# Reading a nanobody's interface with a GFA family protein

The starting design is a nanobody set against a GFA family protein from Gammaproteobacteria.

Target: MYQGSCLCGQIRYQLIAPIRASHCHCRMCQKQHGAAFATYVSVQLSDFQLLSGEDLLVQFQSSPGIYRGFCHCCGSSLFWRDSSSDEIAAALASFDTPYVPEQIPDIYSQSHALWCPAAQQDRSS

Starting design: EVQLVESGGGLVQPGGSLRLSCTASGMISRYSTMGWYRQAPGNQRELAATINSSGNTYYADSVKGRFTISRDKNTVYLQMNSLKPEDTAVYYCHLYQFSTDSFLASYWGQGTQVTVSS

Numbering is sequential along each chain rather than by an antibody scheme, and residues are the binder's unless assigned to the target. All structures and effects here come from a predictive model's assessment of the interface, not from measurement.

CDR1 sits by target L45, S46 and D86, while CDR2 follows the strand carrying target Q49 and L51. CDR3 reaches from target E54 to Y67 and R81. Each candidate makes substitutions in the working design, the best so far.

## The CDR1 and CDR2 edges

Q: Is R30->K with Y58->F a gain or a loss for binding?

A: A predicted gain. K30 gives up arginine's salt bridge to target D86, while F58 rests on target Q14 and L51 as tyrosine did. The bridge and hydroxyl seem dispensable, though the contacts don't explain the gain. Both substitutions carry forward.

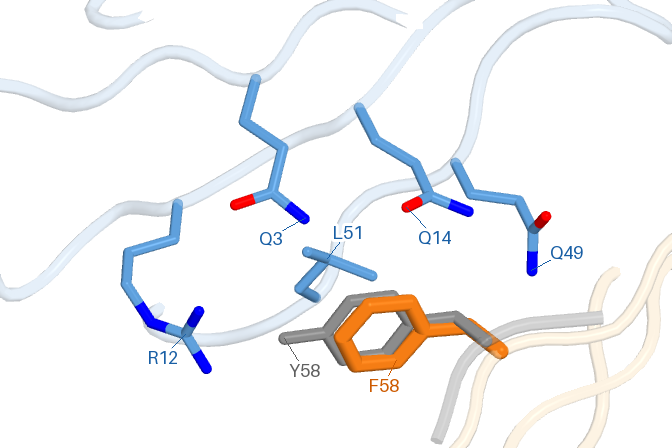
Y58->F near target Q14, Q49 and L51, with the old side chain gray, the new one orange and target residues blue. Here and below, any dashes link polar atoms that lie close in one sampled model; the text follows the consensus of the predictions, so the two can differ.

## CDR3 and the neighbouring loops

Q: How do H94->L and S106->T affect the favourability of binding?

A: It drops sharply in the prediction, and no reliable pose emerges. H94 hydrogen-bonds to target E54, which S106 only grazes. Leucine cannot supply that bond, a plausible cause.

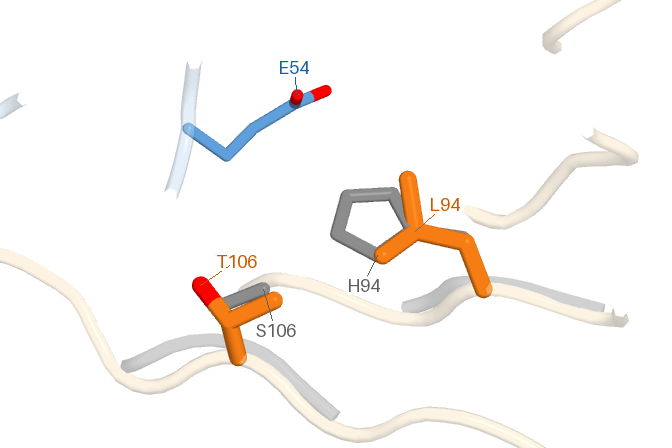
S106->T and H94->L near target E54.

Q: Would T100->I with F103->Y outcompete the working design?

A: No, it is predicted to lose heavily, with its placement uncertain. T100's backbone bonds to target S83, and F103 nestles among target L57, Q59, Y67, F79, R81 and I88. An added hydroxyl may crowd that spot, or isoleucine may disturb the loop.

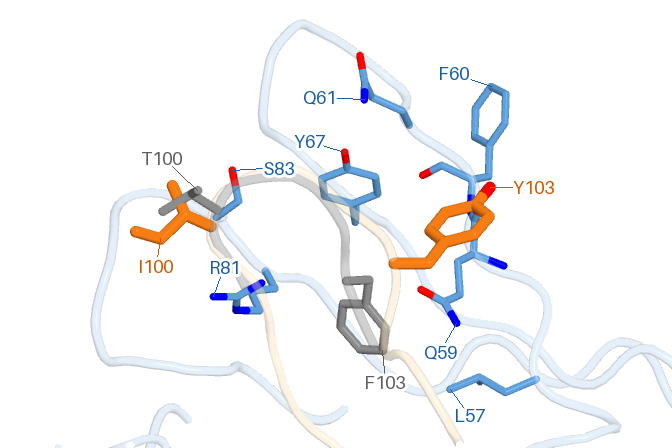
F103->Y and T100->I, laid onto the earlier pose, near target L57, Q59, Y67, R81 and S83.

Q: Would H94->F with S99->R raise or lower binding?

A: Lower it greatly, the model suggests, and it cannot settle on a pose. Phenylalanine cannot hydrogen-bond to target E54. Arginine also brings positive charge near target R81, which S99's backbone engages, so either substitution could be responsible.

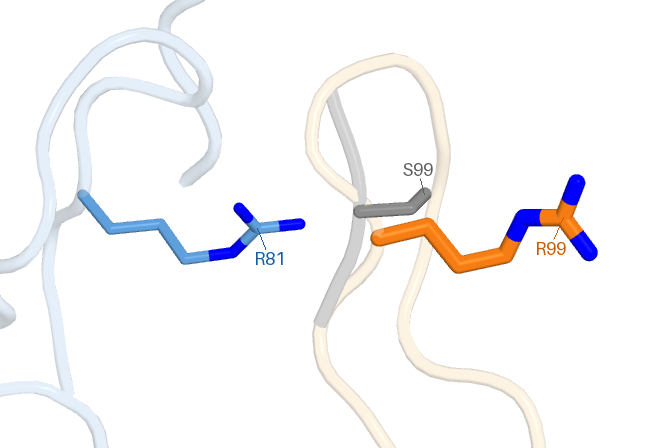
S99->R near target R81.

Q: Are N52->D and S102->D harmful or helpful to the complex?

A: Very harmful, as modelled, leaving no convincing arrangement. N52 bonds to the backbone of target S46 and lies against target Q49; S102's backbone bonds to target R81. Aspartate lacks asparagine's donor group, and burying either new charge could be costly.

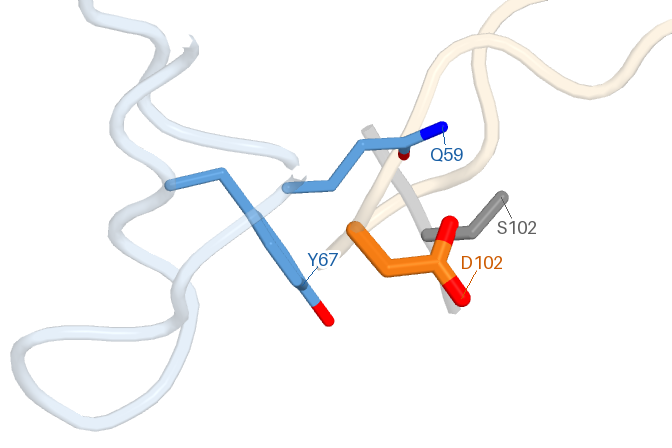
S102->D, laid onto the earlier pose, near target Q59 and Y67.

Q: Is Y96->N with L104->W a gain or a loss?

A: A large predicted loss, with no dependable pose. Y96 covers target Q49 and L50 and bonds to the latter's backbone, while L104 leans on target E54. Asparagine may be too short, and tryptophan too bulky.

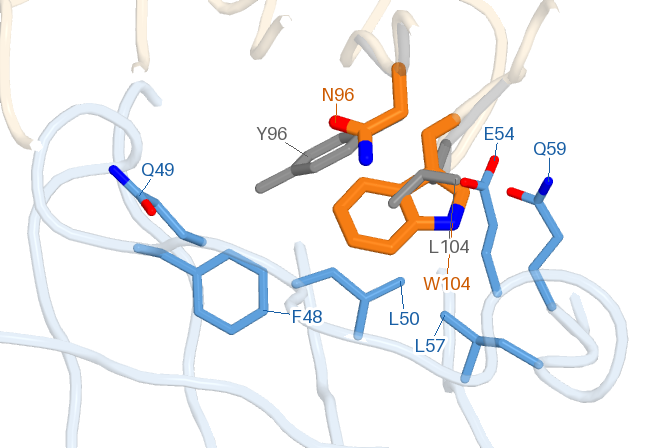
L104->W and Y96->N near target Q49, L50, E54 and Q59.

Q: How does binding respond to Y31->F with Y96->F?

A: Its computed favourability plunges, and the pose becomes doubtful. Both rings remain, but neither has a hydroxyl to sustain Y31's bond to target D86 or Y96's to the backbone of target L50. At least one hydroxyl probably matters.

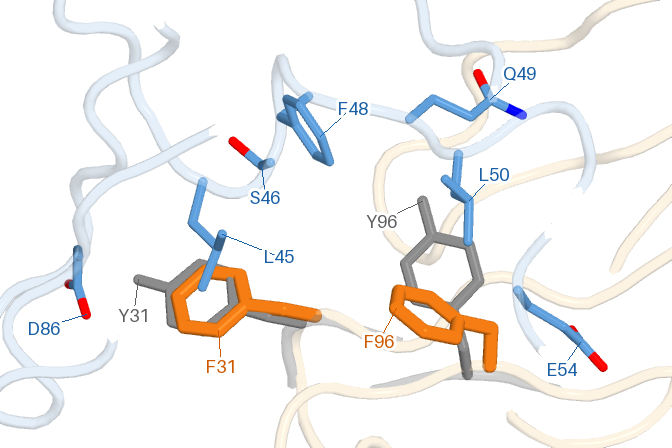
Y31->F and Y96->F near target L45, L50 and D86.

Q: Would T57->F, Y96->W and F98->E together beat the working design?

A: No, they are expected to fall far behind, without a clear pose. T57 is peripheral, but tryptophan reshapes Y96's contact with target L50. Glutamate puts charge where F98 meets target L45, F48, R81 and I88, a largely greasy patch that probably suits it poorly.

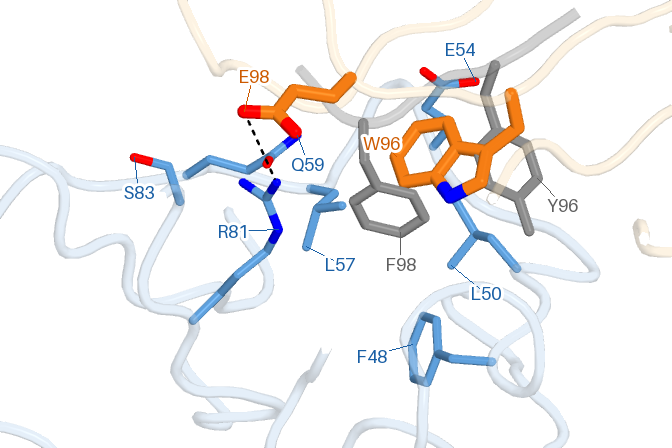
F98->E and Y96->W near target F48, L50 and R81.

Q: Should S54->T with Y96->G raise or lower binding?

A: Lower it steeply, by prediction, and the model cannot place the binder reliably. S54 only brushes target S46. Glycine removes Y96's ring and hydroxyl from target Q49 and L50, making it the likelier cause.

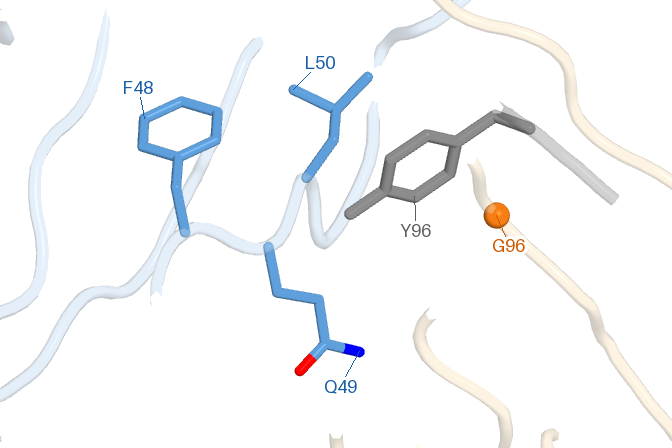
Y96->G near target F48, Q49 and L50.

Q: Do Y31->Q and H94->N help or harm the complex?

A: They do great predicted harm, leaving the pose unresolved. Both amides can hydrogen-bond, but glutamine lacks Y31's ring against target L45, and asparagine may fall short of target E54. Polarity alone appears insufficient.

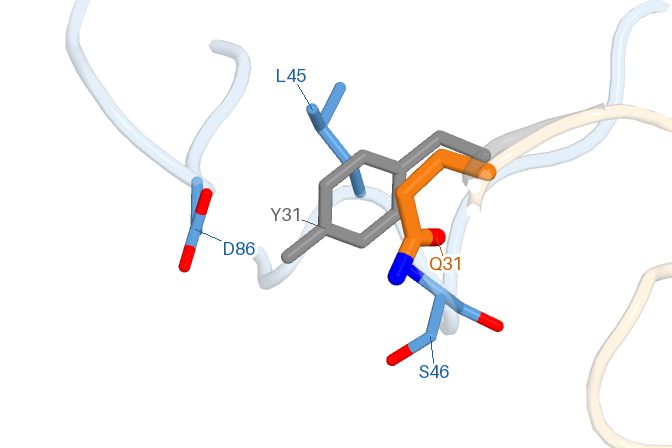
Y31->Q, laid onto the earlier pose, near target L45, S46 and D86.

Q: Would you call S102->G with S106->G a gain or a loss?

A: A gain, the model indicates. G106's backbone now bonds to target E54, D101 rests on and hydrogen-bonds to target Y67, and L104 reaches target L50. Backbone bonds from positions 99, 100 and 102 to target R81 and S83 disappear, as does F103's contact with target F79. Glycine's flexibility may let the loop resettle. Both substitutions carry forward.

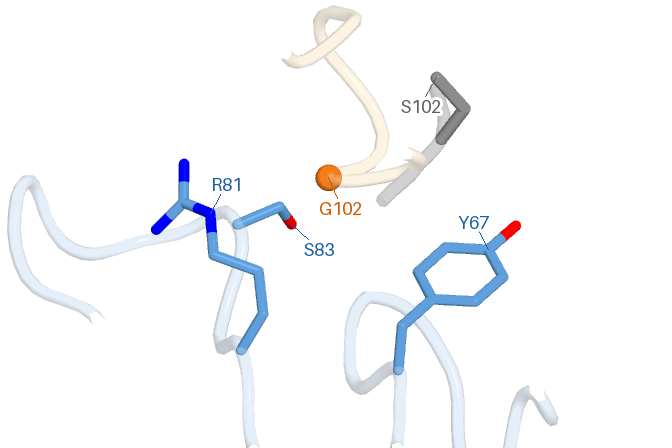
S102->G near target Y67, R81 and S83.

## Beside target Q49 and L51

Q: What do T33->L and F58->Y do to the favourability of binding?

A: It falls a long way in the prediction, with no trustworthy pose. Tyrosine at 58 sat well enough on target Q14 and L51 at the start, so suspicion falls on leucine. T33 only skims target Q49, and a larger nonpolar group may fit badly there.

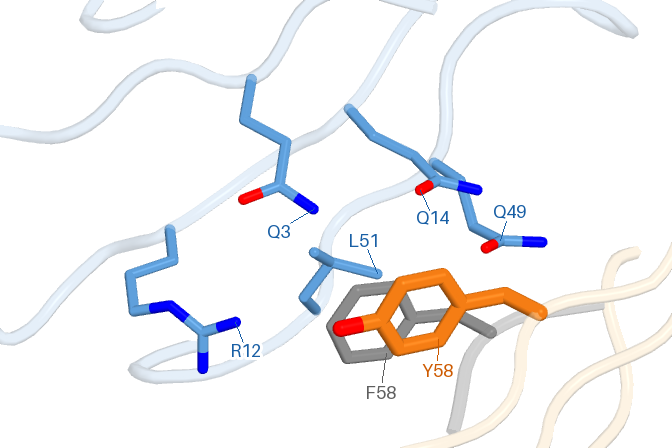
F58->Y near target Q14, Q49 and L51.

## Around target Q59 and Y67

Q: Would Y31->F, G102->N and L104->I outcompete the working design?

A: No, this candidate is predicted to lose. F31 drops the hydrogen bond to target D86. I104 keeps target L57 but lets go of target L50, E54 and Q59, and D101 leaves target Y67. New backbone bonds, from N102 to target Q59 and S99 to target R81, apparently don't compensate.

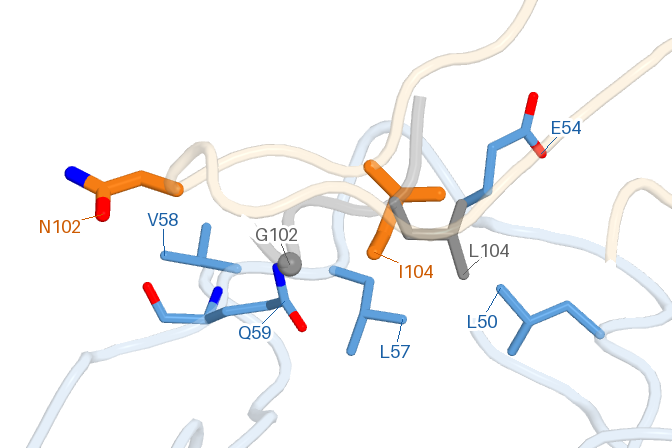
L104->I and G102->N near target L50, E54, L57 and Q59, with the old binder laid onto the new pose.

Q: Would T100->P with F103->L raise or lower binding?

A: Lower it, the model predicts. L103 still meets target Q59 and Y67, and P100 loses only a faint touch on target S83. Despite new backbone bonds to target Y67 and R81, N52 and Y96 stop resting on target Q49, and F98 leaves target I88. Rigid proline may shift the loop.

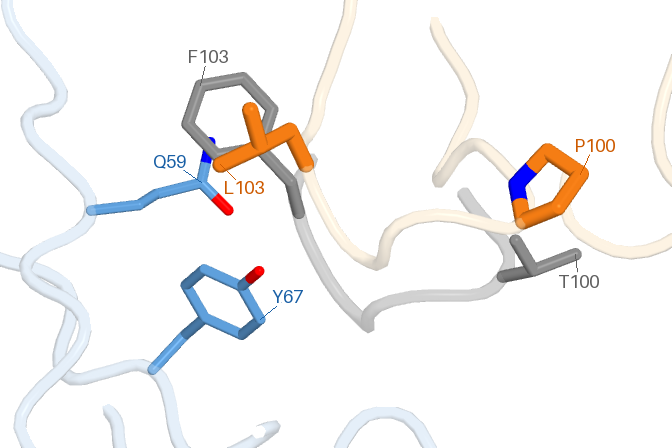
F103->L and T100->P near target Q59 and Y67.

Q: Are T33->N, F103->R and A105->V helpful or harmful?

A: Helpful, as computed. N33 hydrogen-bonds to target Q49 as T50's bond to it lapses, suggesting that a small polar group suits this spot. R103 lies against target Q59 and Y67, so a ring is not required there. V105, like alanine, hardly reaches target E54. None can be credited alone, and all three carry forward.

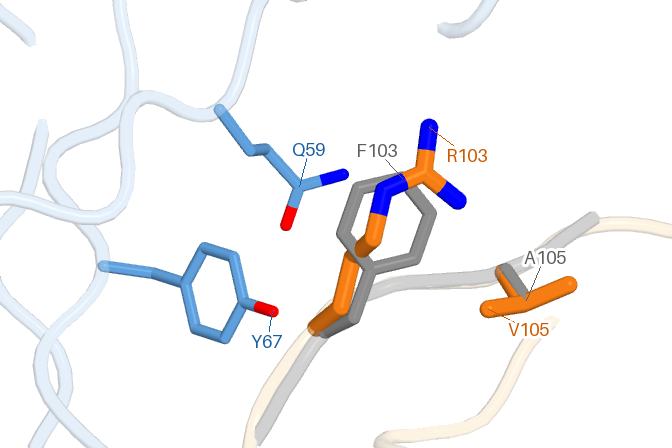
F103->R and A105->V near target Q59 and Y67.

## From target L45 to L51

Q: Is Y31->F with F98->G a gain or a loss?

A: A large predicted loss. F31 cannot hydrogen-bond to target D86, and G98 largely vacates the patch of target L45, F48, R81 and I88. L104 reaches target L45 and CDR3 gains backbone bonds, but N33, Y37 and D101 each lose a hydrogen bond. The missing ring probably contributes much of the damage.

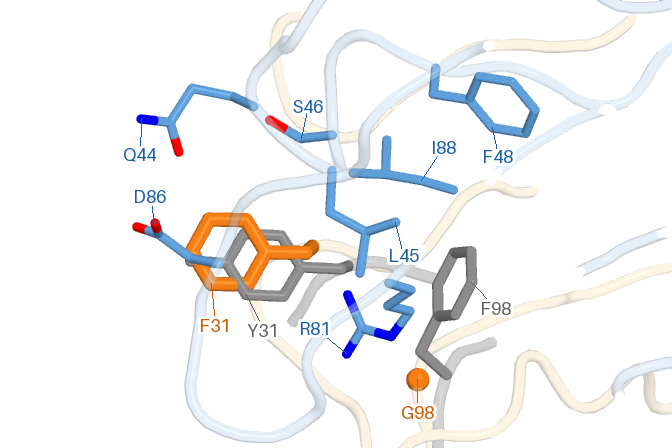
Y31->F and F98->G near target L45, F48, R81, D86 and I88.

Q: How do F58->V and S99->T affect the favourability of binding?

A: It rises in the prediction. V58 gives up target Q14 but keeps target L51, on which framework Y37 now rests too. Neither serine nor threonine at 99 makes a lasting contact. The smaller valine may allow a closer fit around target L51. Both substitutions stay.

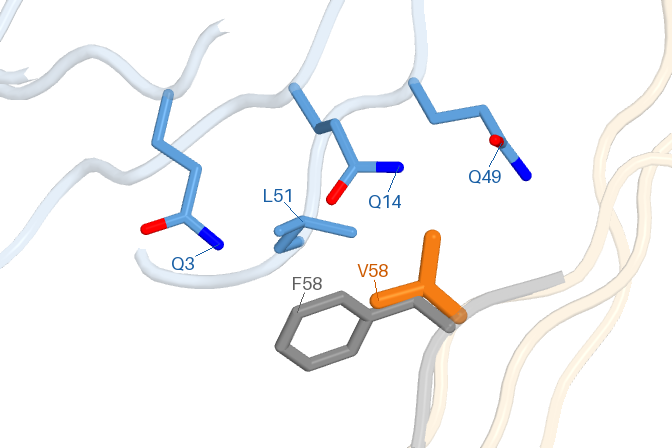
F58->V near target Q14, Q49 and L51.

## The whole interface

The best design overall carries R30->K, T33->N, Y58->V, S99->T, S102->G, F103->R, A105->V and S106->G. It is predicted to bind far better than the start, in a confidently modelled pose.

Final design: EVQLVESGGGLVQPGGSLRLSCTASGMISKYSNMGWYRQAPGNQRELAATINSSGNTVYADSVKGRFTISRDKNTVYLQMNSLKPEDTAVYYCHLYQFTTDGRLVGYWGQGTQVTVSS

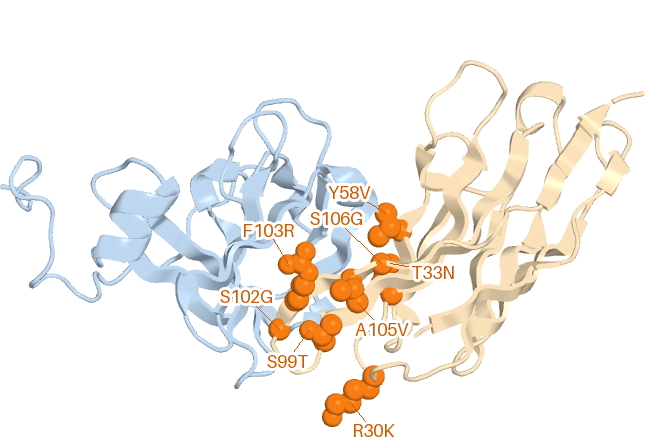
The final complex, with the target pale blue, the binder pale orange and side chains that differ from the start as orange spheres.

The predictions favor keeping Y31 at target L45 and D86, H94 at target E54, Y96 at target L50, and F98 on the patch around target L45 and I88. Every candidate altering one of these fares worse, though always alongside other substitutions.

They also favor small hydrogen-bonding side chains at 33 and 52 beside target Q49 and S46, a compact nonpolar one at 58 on target L51, and leucine at 104 against target L50 and L57. Glycines at 102 and 106 suit a loop that sets D101 and R103 against target Y67.

The predictions argue against stripping the tyrosine hydroxyls, shrinking or charging position 98, placing leucine at 33, or pairing aspartates at 52 and 102.